A computed minibinder against a Pseudomonadota DUF4242 domain protein: design review

The target is a DUF4242 domain-containing protein from Pseudomonadota, and the binder is a 93-residue minibinder built from helices. The structures and the verdicts on binding described here are all computed predictions, and no experiment stands behind them.

Target sequence: MAIYRITRFTSSDMDKAMAKAEEAREEVSAVGAELIDLAADADGNGVVVAKYPDAATMEAATATAQKVFGQLVAEGLMDGDSISIWTGEVGVSM

Starting binder sequence: MKERVRRLLEEFLRTDEPEIMVEAVKLFVQLSESDKQELRKILMKALQRYVRKHPKYPGVYEVLNLLKESFKGYDENALYIVQVIEGAVDAQN

This is the structural model for those sequences.
């Protein structure tokens, strides 16, 4: 059953955070997600929306996700203590 | 013991002395789950600062491992944050 992992975060330099995340495109594209988007508002709030075909694929992608987020945190581009995750199985698809 | 841990975390945030963070975490992991939840936010703020200021301090991975063990099976979001912060330390080492 398809599943989402949604990660909320804050950043003091969202433009650089997005540019740095773009550098990880090839590594991230290999994790088997159907969709990965990073979206942000003008107030430094961001969200990463990731959809996986099943929970096993999502679990296998966790290390790569944590590595990429860790690089952003290390460079001061993501506030690590702001991270909040939510997961949910798809019940209705339109 | 909750108040002692809170004071140590606050003292670490004022002083950036890494030994204080190690002491705070060693006591934090002994708290009840309700006391851990009450201190969760200040702990995470202190943790990120600790690894940013002291990524090569010898006690860094000890702190990370203690917190991972403490949250595993009890607070999965906190565990995730600690694992991301570990990735930040790995990126600097």
């Amino acid at each position: 059953m398809a599943i989402y992992r949604i990660t909320r975060f804050t950043s003091s330099d969202m433009d650089k955070a997005m540019a740095k995340a773009e550098e990880a495109r090839e590594e991230v594209s290999a994790v088997g997600a159907e969709l990965i988007d990073l979206a942000a508002d003008a107030d430094g709030n961001g969200v990463v929306v990731a959809k996986y075909p099943d929970a096993a694929t999502m679990e296998a992608a966790t290390a790569t996700a944590q590595k990429v987020f860790g690089q952003l945190v290390a460079e001061g581009l993501m506030d690590g203590d702001s991270i909040s995750i939510w997961t949910g199985e798809v019940g209705v698809s339109m | 013991m909750k108040e002692r841990v809170r004071r140590l975390l606050e003292e670490f945030l004022r002083t950036d002395e890494p030994e204080i963070m190690v002491e705070a975490v060693k006591l934090f992991v002994q708290l009840s789950e309700s006391d851990k939840q009450e201190l969760r936010k200040i702990l995470m703020k202190a943790l990120q600062r600790y690894v940013r200021k002291h990524p090569k301090y010898p006690g860094v991975y000890e702190v990370l491992n203690l917190l991972k063990e403490s949250f595993k099976g009890y607070d999965e979001n906190a565990l995730y944050i600690v694992q991301v912060i570990e990735g930040a330390v790995d990126a600097q080492n």

In the starting model, the binder meets the target mainly through its fifth helix, with help from its third. The target's side of the interface is a helical stretch from Thr62 to Ala74, the turn around Gly80 and Asp81, and the neighboring segment from Ile83 to Ile85. On the binder's fifth helix, Tyr80 packs against target Gln66, Phe69, Ile83 and Ile85, while Val84 covers Gln66, Phe69 and Ile83. Binder Ile81 rests on target Ile83, and binder Gln83 both packs against and hydrogen-bonds to target Gln66. Further along, binder Ala88 sits against target Gly70, Val73 and Ala74, and binder Gln92 reaches Ala74. Binder Asn77 hydrogen-bonds to the backbone of target Ile85. From the third helix, binder Gln48 packs against target Asp79 and Gly80 and hydrogen-bonds to the backbone of Gly80 and Asp81. The interface is therefore a largely nonpolar center with polar contacts around it.

The first step is the mutation G87F, on the binder's fifth helix. Gly87 has no side chain and makes only slight contact with target Gly70. The mutant is predicted to bind more tightly than the starting design, so G87F is carried forward and becomes the current lead. Phe87 now packs against target Ala63, Gln66 and Lys67. The likely reason is simple: a large nonpolar side chain covers target surface that glycine leaves bare.

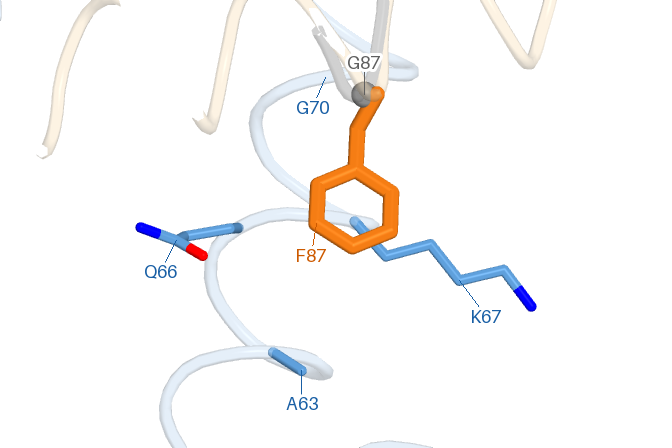
Close-up of G87F, with the old side chain in gray, the new one in orange, and target residues Ala63, Gln66, Lys67 and Gly70 in blue. The close-ups each come from a single predicted structure, whose polar contacts are dashed; the text goes by what most predictions agree on, which may be fewer bonds.

The next step is A88F, at the neighboring position. In the current lead, Ala88 is a small side chain packed against target Gly70, Val73 and Ala74. The predicted effect is strongly negative, and the mutation is dropped. Phe88 keeps only the contact with Ala74, and binder Gln92 loses its own packing there. Binder Arg52 gains a hydrogen bond to the backbone of target Val73, which evidently does not compensate. Phenylalanine is much bulkier than alanine, so it probably does not fit where the two surfaces come close.

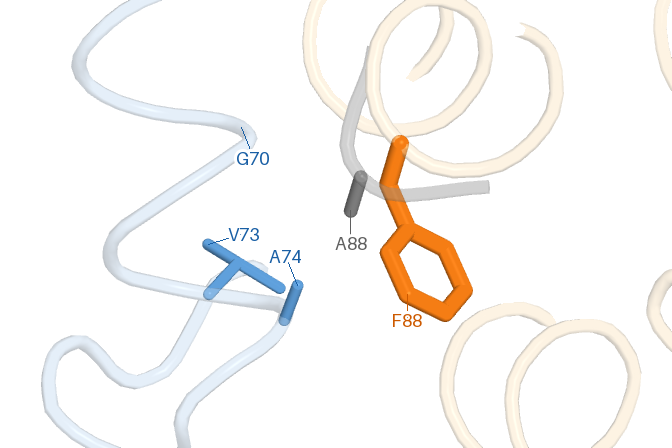
Close-up of A88F, with target residues Gly70, Val73 and Ala74.

The following step is Y80V, at the residue that packs against target Gln66, Phe69, Ile83 and Ile85. The mutant comes out far behind the current lead in the prediction, so Tyr80 stays. Val80 touches only target Ile85, and binder Gln83 no longer packs against Gln66. Valine is nonpolar too, but it is smaller and has no aromatic ring, so it likely leaves much of this surface uncovered.

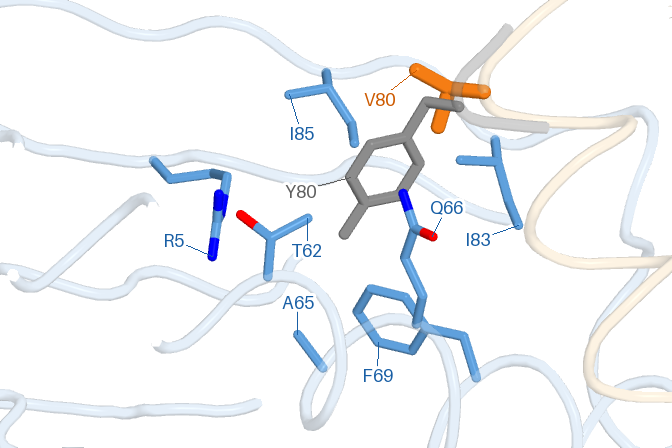
Close-up of Y80V, with target residues Arg5, Thr62, Ala65, Gln66, Phe69, Ile83 and Ile85.

Position 87 comes up again with F87W, which replaces one aromatic side chain with a larger one. Phe87 packs against target Ala63, Gln66 and Lys67. The mutation is predicted to be neutral, and the current lead keeps Phe87. Trp87 holds on to Gln66 and Lys67 but loses Ala63, and binder Asn77 loses a hydrogen bond to the backbone of target Ile83. Both residues offer a broad aromatic surface, which may be why the exchange matters so little.

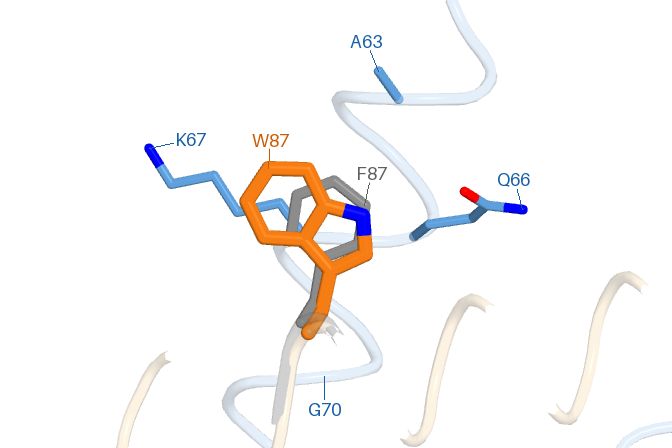
Close-up of F87W, with target residues Ala63, Gln66, Lys67 and Gly70.

Attention moves to the third helix with Q48S. Gln48 hydrogen-bonds to the backbone of target Gly80 and Asp81. The prediction shows no real difference from the current lead, which goes on unchanged. The shorter Ser48 packs against Asp81 without either hydrogen bond, and the bond from binder Asn77 to the backbone of Ile83 is also gone. The model seems to put little value on these polar contacts.

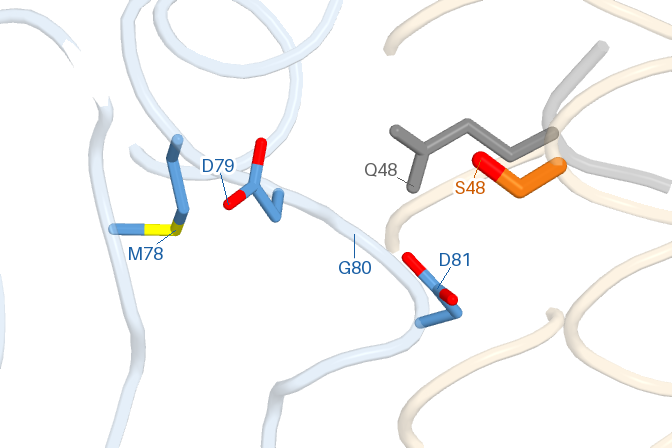
Close-up of Q48S, with target residues Met78, Asp79, Gly80 and Asp81.

I81Q puts a polar side chain in place of a nonpolar one on the fifth helix. In the current lead, Ile81 packs against target Asp81 and Ile83. The mutant is expected to be neither a stronger nor a weaker binder, and Ile81 is kept. Gln81 gives up Ile83, stays against target Asp81, and hydrogen-bonds to the backbone of Gly80 and Asp81. Binder Gln48 loses its bonds to those same two residues, Asn77 loses its bond to the backbone of Ile83, and binder Ile85 gains packing on Gly80. The new polar contacts may roughly offset the old ones.

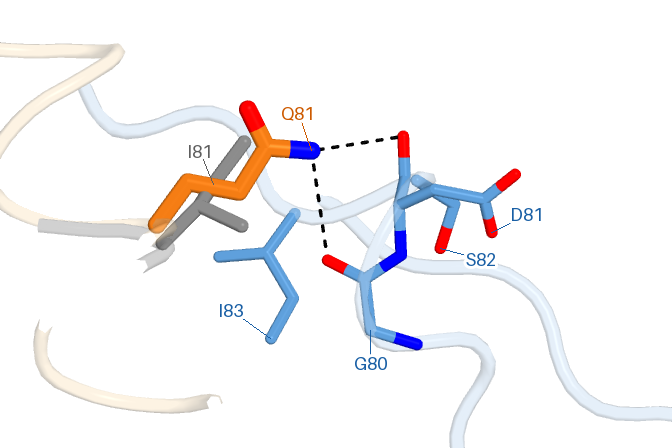
Close-up of I81Q, with target residues Gly80, Asp81, Ser82 and Ile83.

The next step is V84P, in the middle of the fifth helix, where Val84 packs against target Gln66, Phe69 and Ile83. The mutation is predicted to be severely deleterious and is not kept. The model no longer settles on a reliable placement for the binder, so no new contacts can be read from it. Proline tends to disrupt helices, and that is a plausible cause here.

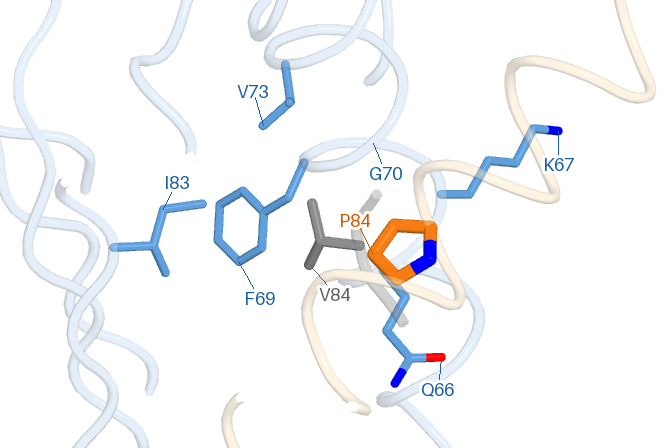
Close-up of V84P, with target residues Gln66, Lys67, Phe69, Gly70, Val73 and Ile83.

K45H lies on the third helix, at the margin of the interface, where Lys45 has only a glancing contact with target Asp81. The predicted effect is neutral, and Lys45 remains. His45 makes the same slight contact. A side chain that touches so little of the target probably has little influence on the prediction.

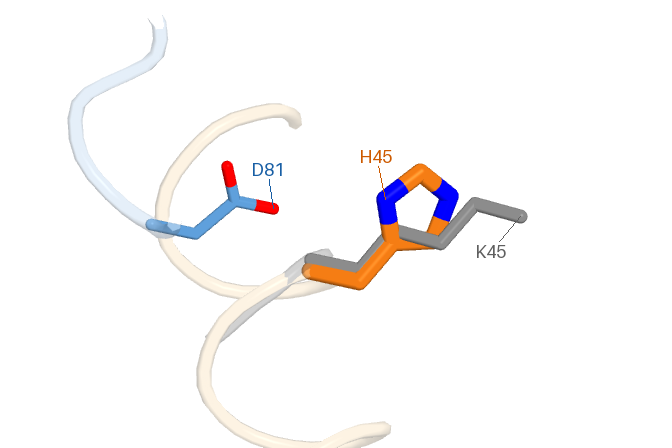
Close-up of K45H, with target residue Asp81.

N77S shortens a polar side chain at the start of the contacting stretch of the fifth helix. Asn77 hydrogen-bonds to the backbone of target Ile83 and Ile85. The mutant comes out level with the current lead, which keeps Asn77. Ser77 makes no lasting contact with the target. Nearby, binder Tyr80 adds packing on target Thr62, and its backbone forms a hydrogen bond to Gln66. These gains may make up for the two lost bonds.

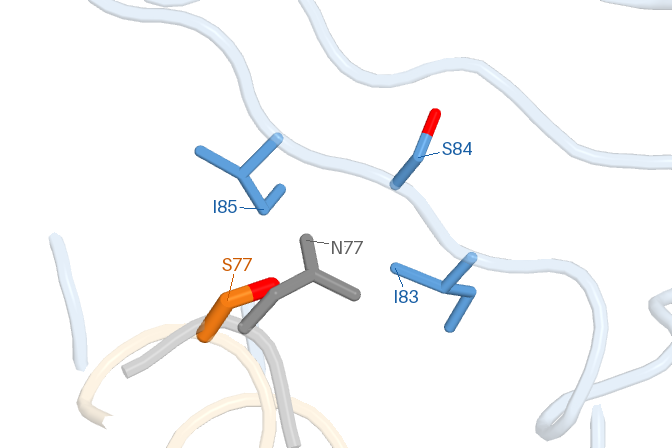
Close-up of N77S, with target residues Ile83, Ser84 and Ile85.

Q48R returns to the third helix and places a positive charge near target Asp81. The residue it replaces, Gln48, hydrogen-bonds to the backbone of Gly80 and Asp81. The predicted effect is again neutral, and Gln48 stays. Arg48 packs against Asp81 and forms a salt bridge with it, but the two backbone hydrogen bonds disappear. The attraction between opposite charges may do no more than replace what is lost.

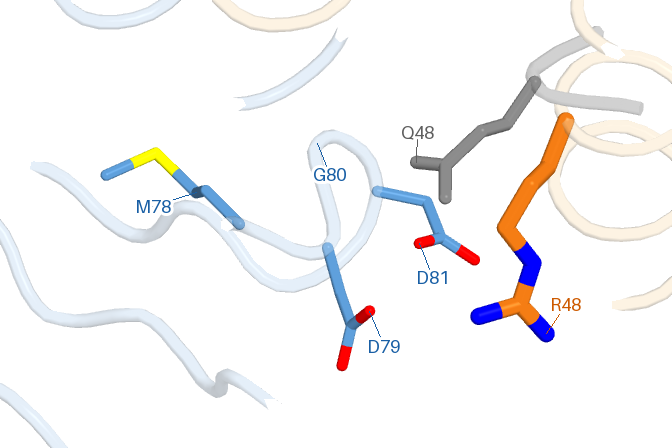
Close-up of Q48R, with target residues Met78, Asp79, Gly80 and Asp81.

F87Y adds a hydroxyl group to the aromatic ring that packs against target Ala63, Gln66 and Lys67. The mutant is predicted to bind about as well as the current lead, and Phe87 is retained. Tyr87 keeps Gln66 and Lys67 and loses Ala63, just as tryptophan does. An aromatic ring of either kind seems to serve here.

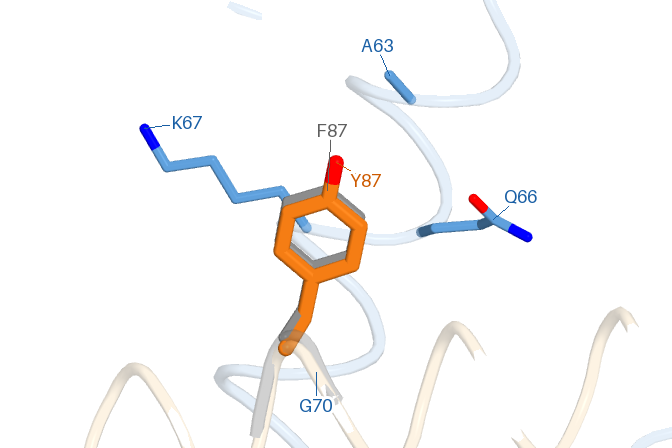
Close-up of F87Y, with target residues Ala63, Gln66, Lys67 and Gly70.

Q83H concerns the binder residue that both packs against target Gln66 and hydrogen-bonds to it. The mutation is predicted to be neutral and is not carried forward. His83 keeps the packing but not the hydrogen bond, which suggests that this bond adds little to the prediction.

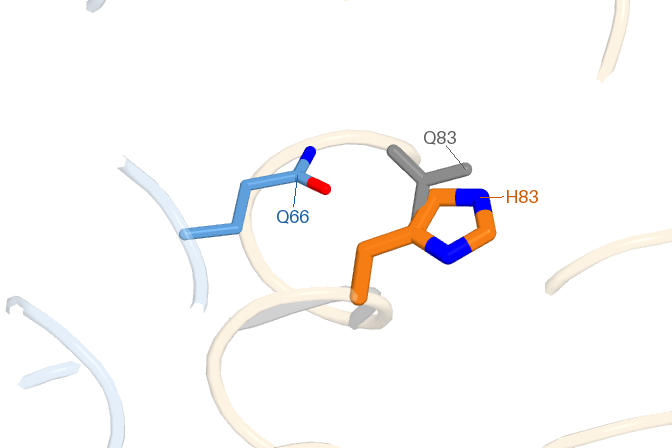
Close-up of Q83H, with target residue Gln66.

V84R brings a long, charged side chain to the position where Val84 packs against target Gln66, Phe69 and Ile83. It is expected to be a much weaker binder, and Val84 stays. As with proline, the model finds no dependable placement for the binder. A positive charge is poorly suited to a site beside Phe69 and Ile83, and the side chain is also much larger than valine.

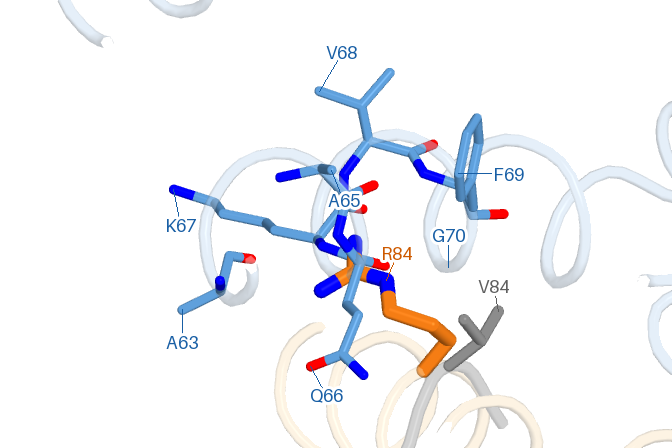
Close-up of V84R, with the variant laid onto the earlier design's pose and target residues Ala63, Ala65, Gln66, Lys67, Val68, Phe69 and Gly70.

Q48M exchanges the polar Gln48, with its hydrogen bonds to the backbone of target Gly80 and Asp81, for a nonpolar side chain of similar length. The mutant comes out ahead in the prediction, so Q48M joins G87F in the current lead. Met48 gives up the hydrogen bonds and packs against target Val73, Gly80 and Asp81. Its flexible, nonpolar side chain probably gains from burial against Val73 and the turn.

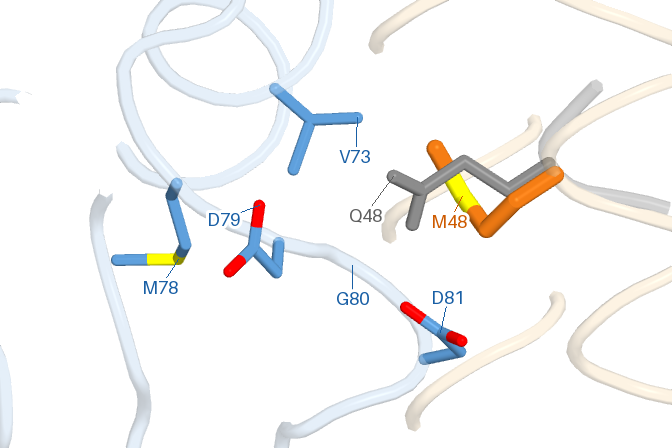
Close-up of Q48M, with target residues Val73, Met78, Asp79, Gly80 and Asp81.

R52A trims a long side chain on the third helix. Arg52 makes only slight contact with target Val73 and Gly76. The predicted effect is neutral, and Arg52 is kept. Ala52 does not reach the target, binder Met48 loses its packing on Val73, and binder Ile81 gains packing on Asp81. Arg52 contributes little contact to begin with, which fits the small effect.

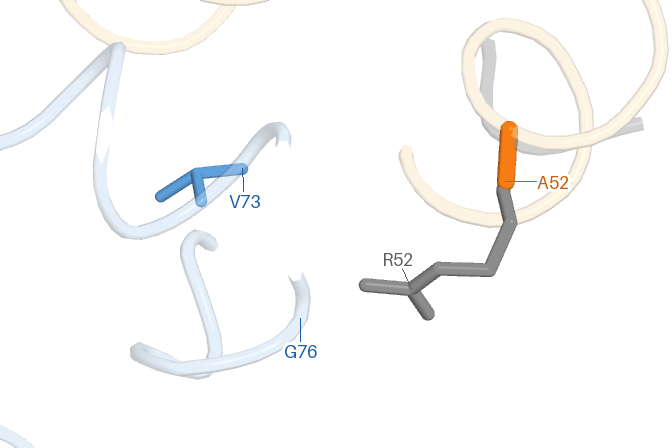
Close-up of R52A, with target residues Val73 and Gly76.

V84N tests a polar side chain close to valine in size, again where Val84 packs against target Gln66, Phe69 and Ile83. The mutant is predicted to bind far more weakly, and Val84 stays. Asn84 still touches all three residues, and binder Ile81 gains Asp81 while Gln92 loses Ala74. The contacts alone do not explain so large a drop. The polarity of asparagine in a mostly nonpolar spot is a reasonable suspect.

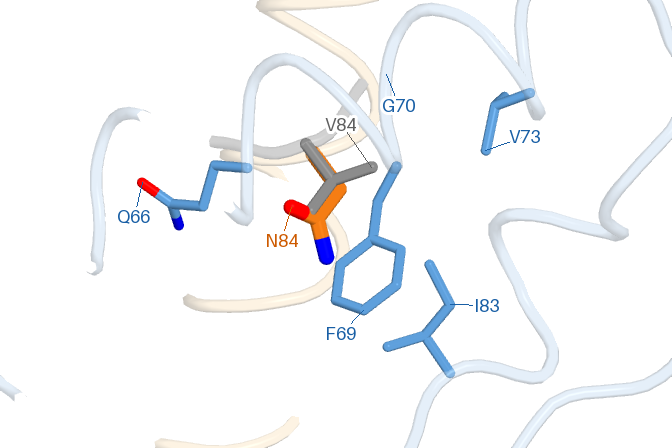
Close-up of V84N, with target residues Gln66, Phe69, Gly70, Val73 and Ile83.

The best design overall is therefore the starting binder with G87F and Q48M, and it is predicted to bind far more tightly than the start.

Final binder sequence: MKERVRRLLEEFLRTDEPEIMVEAVKLFVQLSESDKQELRKILMKALMRYVRKHPKYPGVYEVLNLLKESFKGYDENALYIVQVIEFAVDAQN

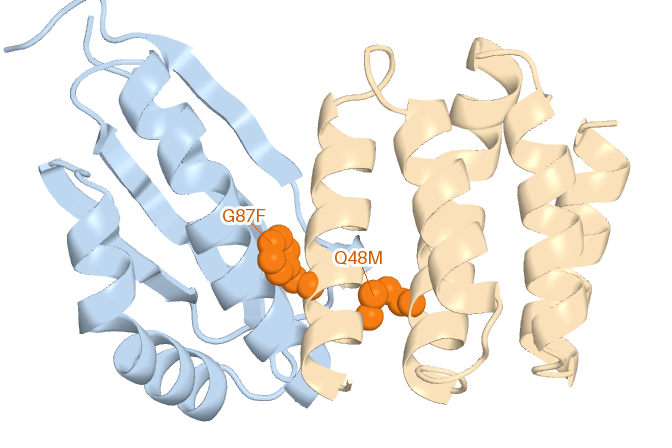
The whole final complex, with the target in pale blue, the binder in pale orange, and the side chains that differ from the start as orange spheres.

For this target, the predictions favor a binder helix that lies along the Thr62 to Ala74 helix and reaches Ile83 and Ile85. Position 84 carries the most consistent demand: valine suits it, while proline, arginine and asparagine all fail badly, so helix breakers, charge and polar groups are best avoided there. Position 80 favors tyrosine's broad ring over the smaller valine. Position 88 favors a small residue such as alanine against Gly70, Val73 and Ala74, and phenylalanine there is heavily penalized. Position 87 wants an aromatic side chain over Gln66 and Lys67, with phenylalanine, tyrosine and tryptophan nearly interchangeable.

On the third helix, position 48 favors methionine over glutamine, while serine and arginine do no better than glutamine, so nonpolar packing near Gly80 and Asp81 looks more useful than polar contact or a salt bridge. Positions 45, 52, 77, 81 and 83 each tolerate the single replacement tried, which makes them candidates for changes made for other reasons, though other side chains there remain untested. The general lesson is to fill bare surface with nonpolar or aromatic side chains where there is room, to keep residues small where the helices come close, and not to count on an added hydrogen bond or salt bridge at the edge to improve the prediction.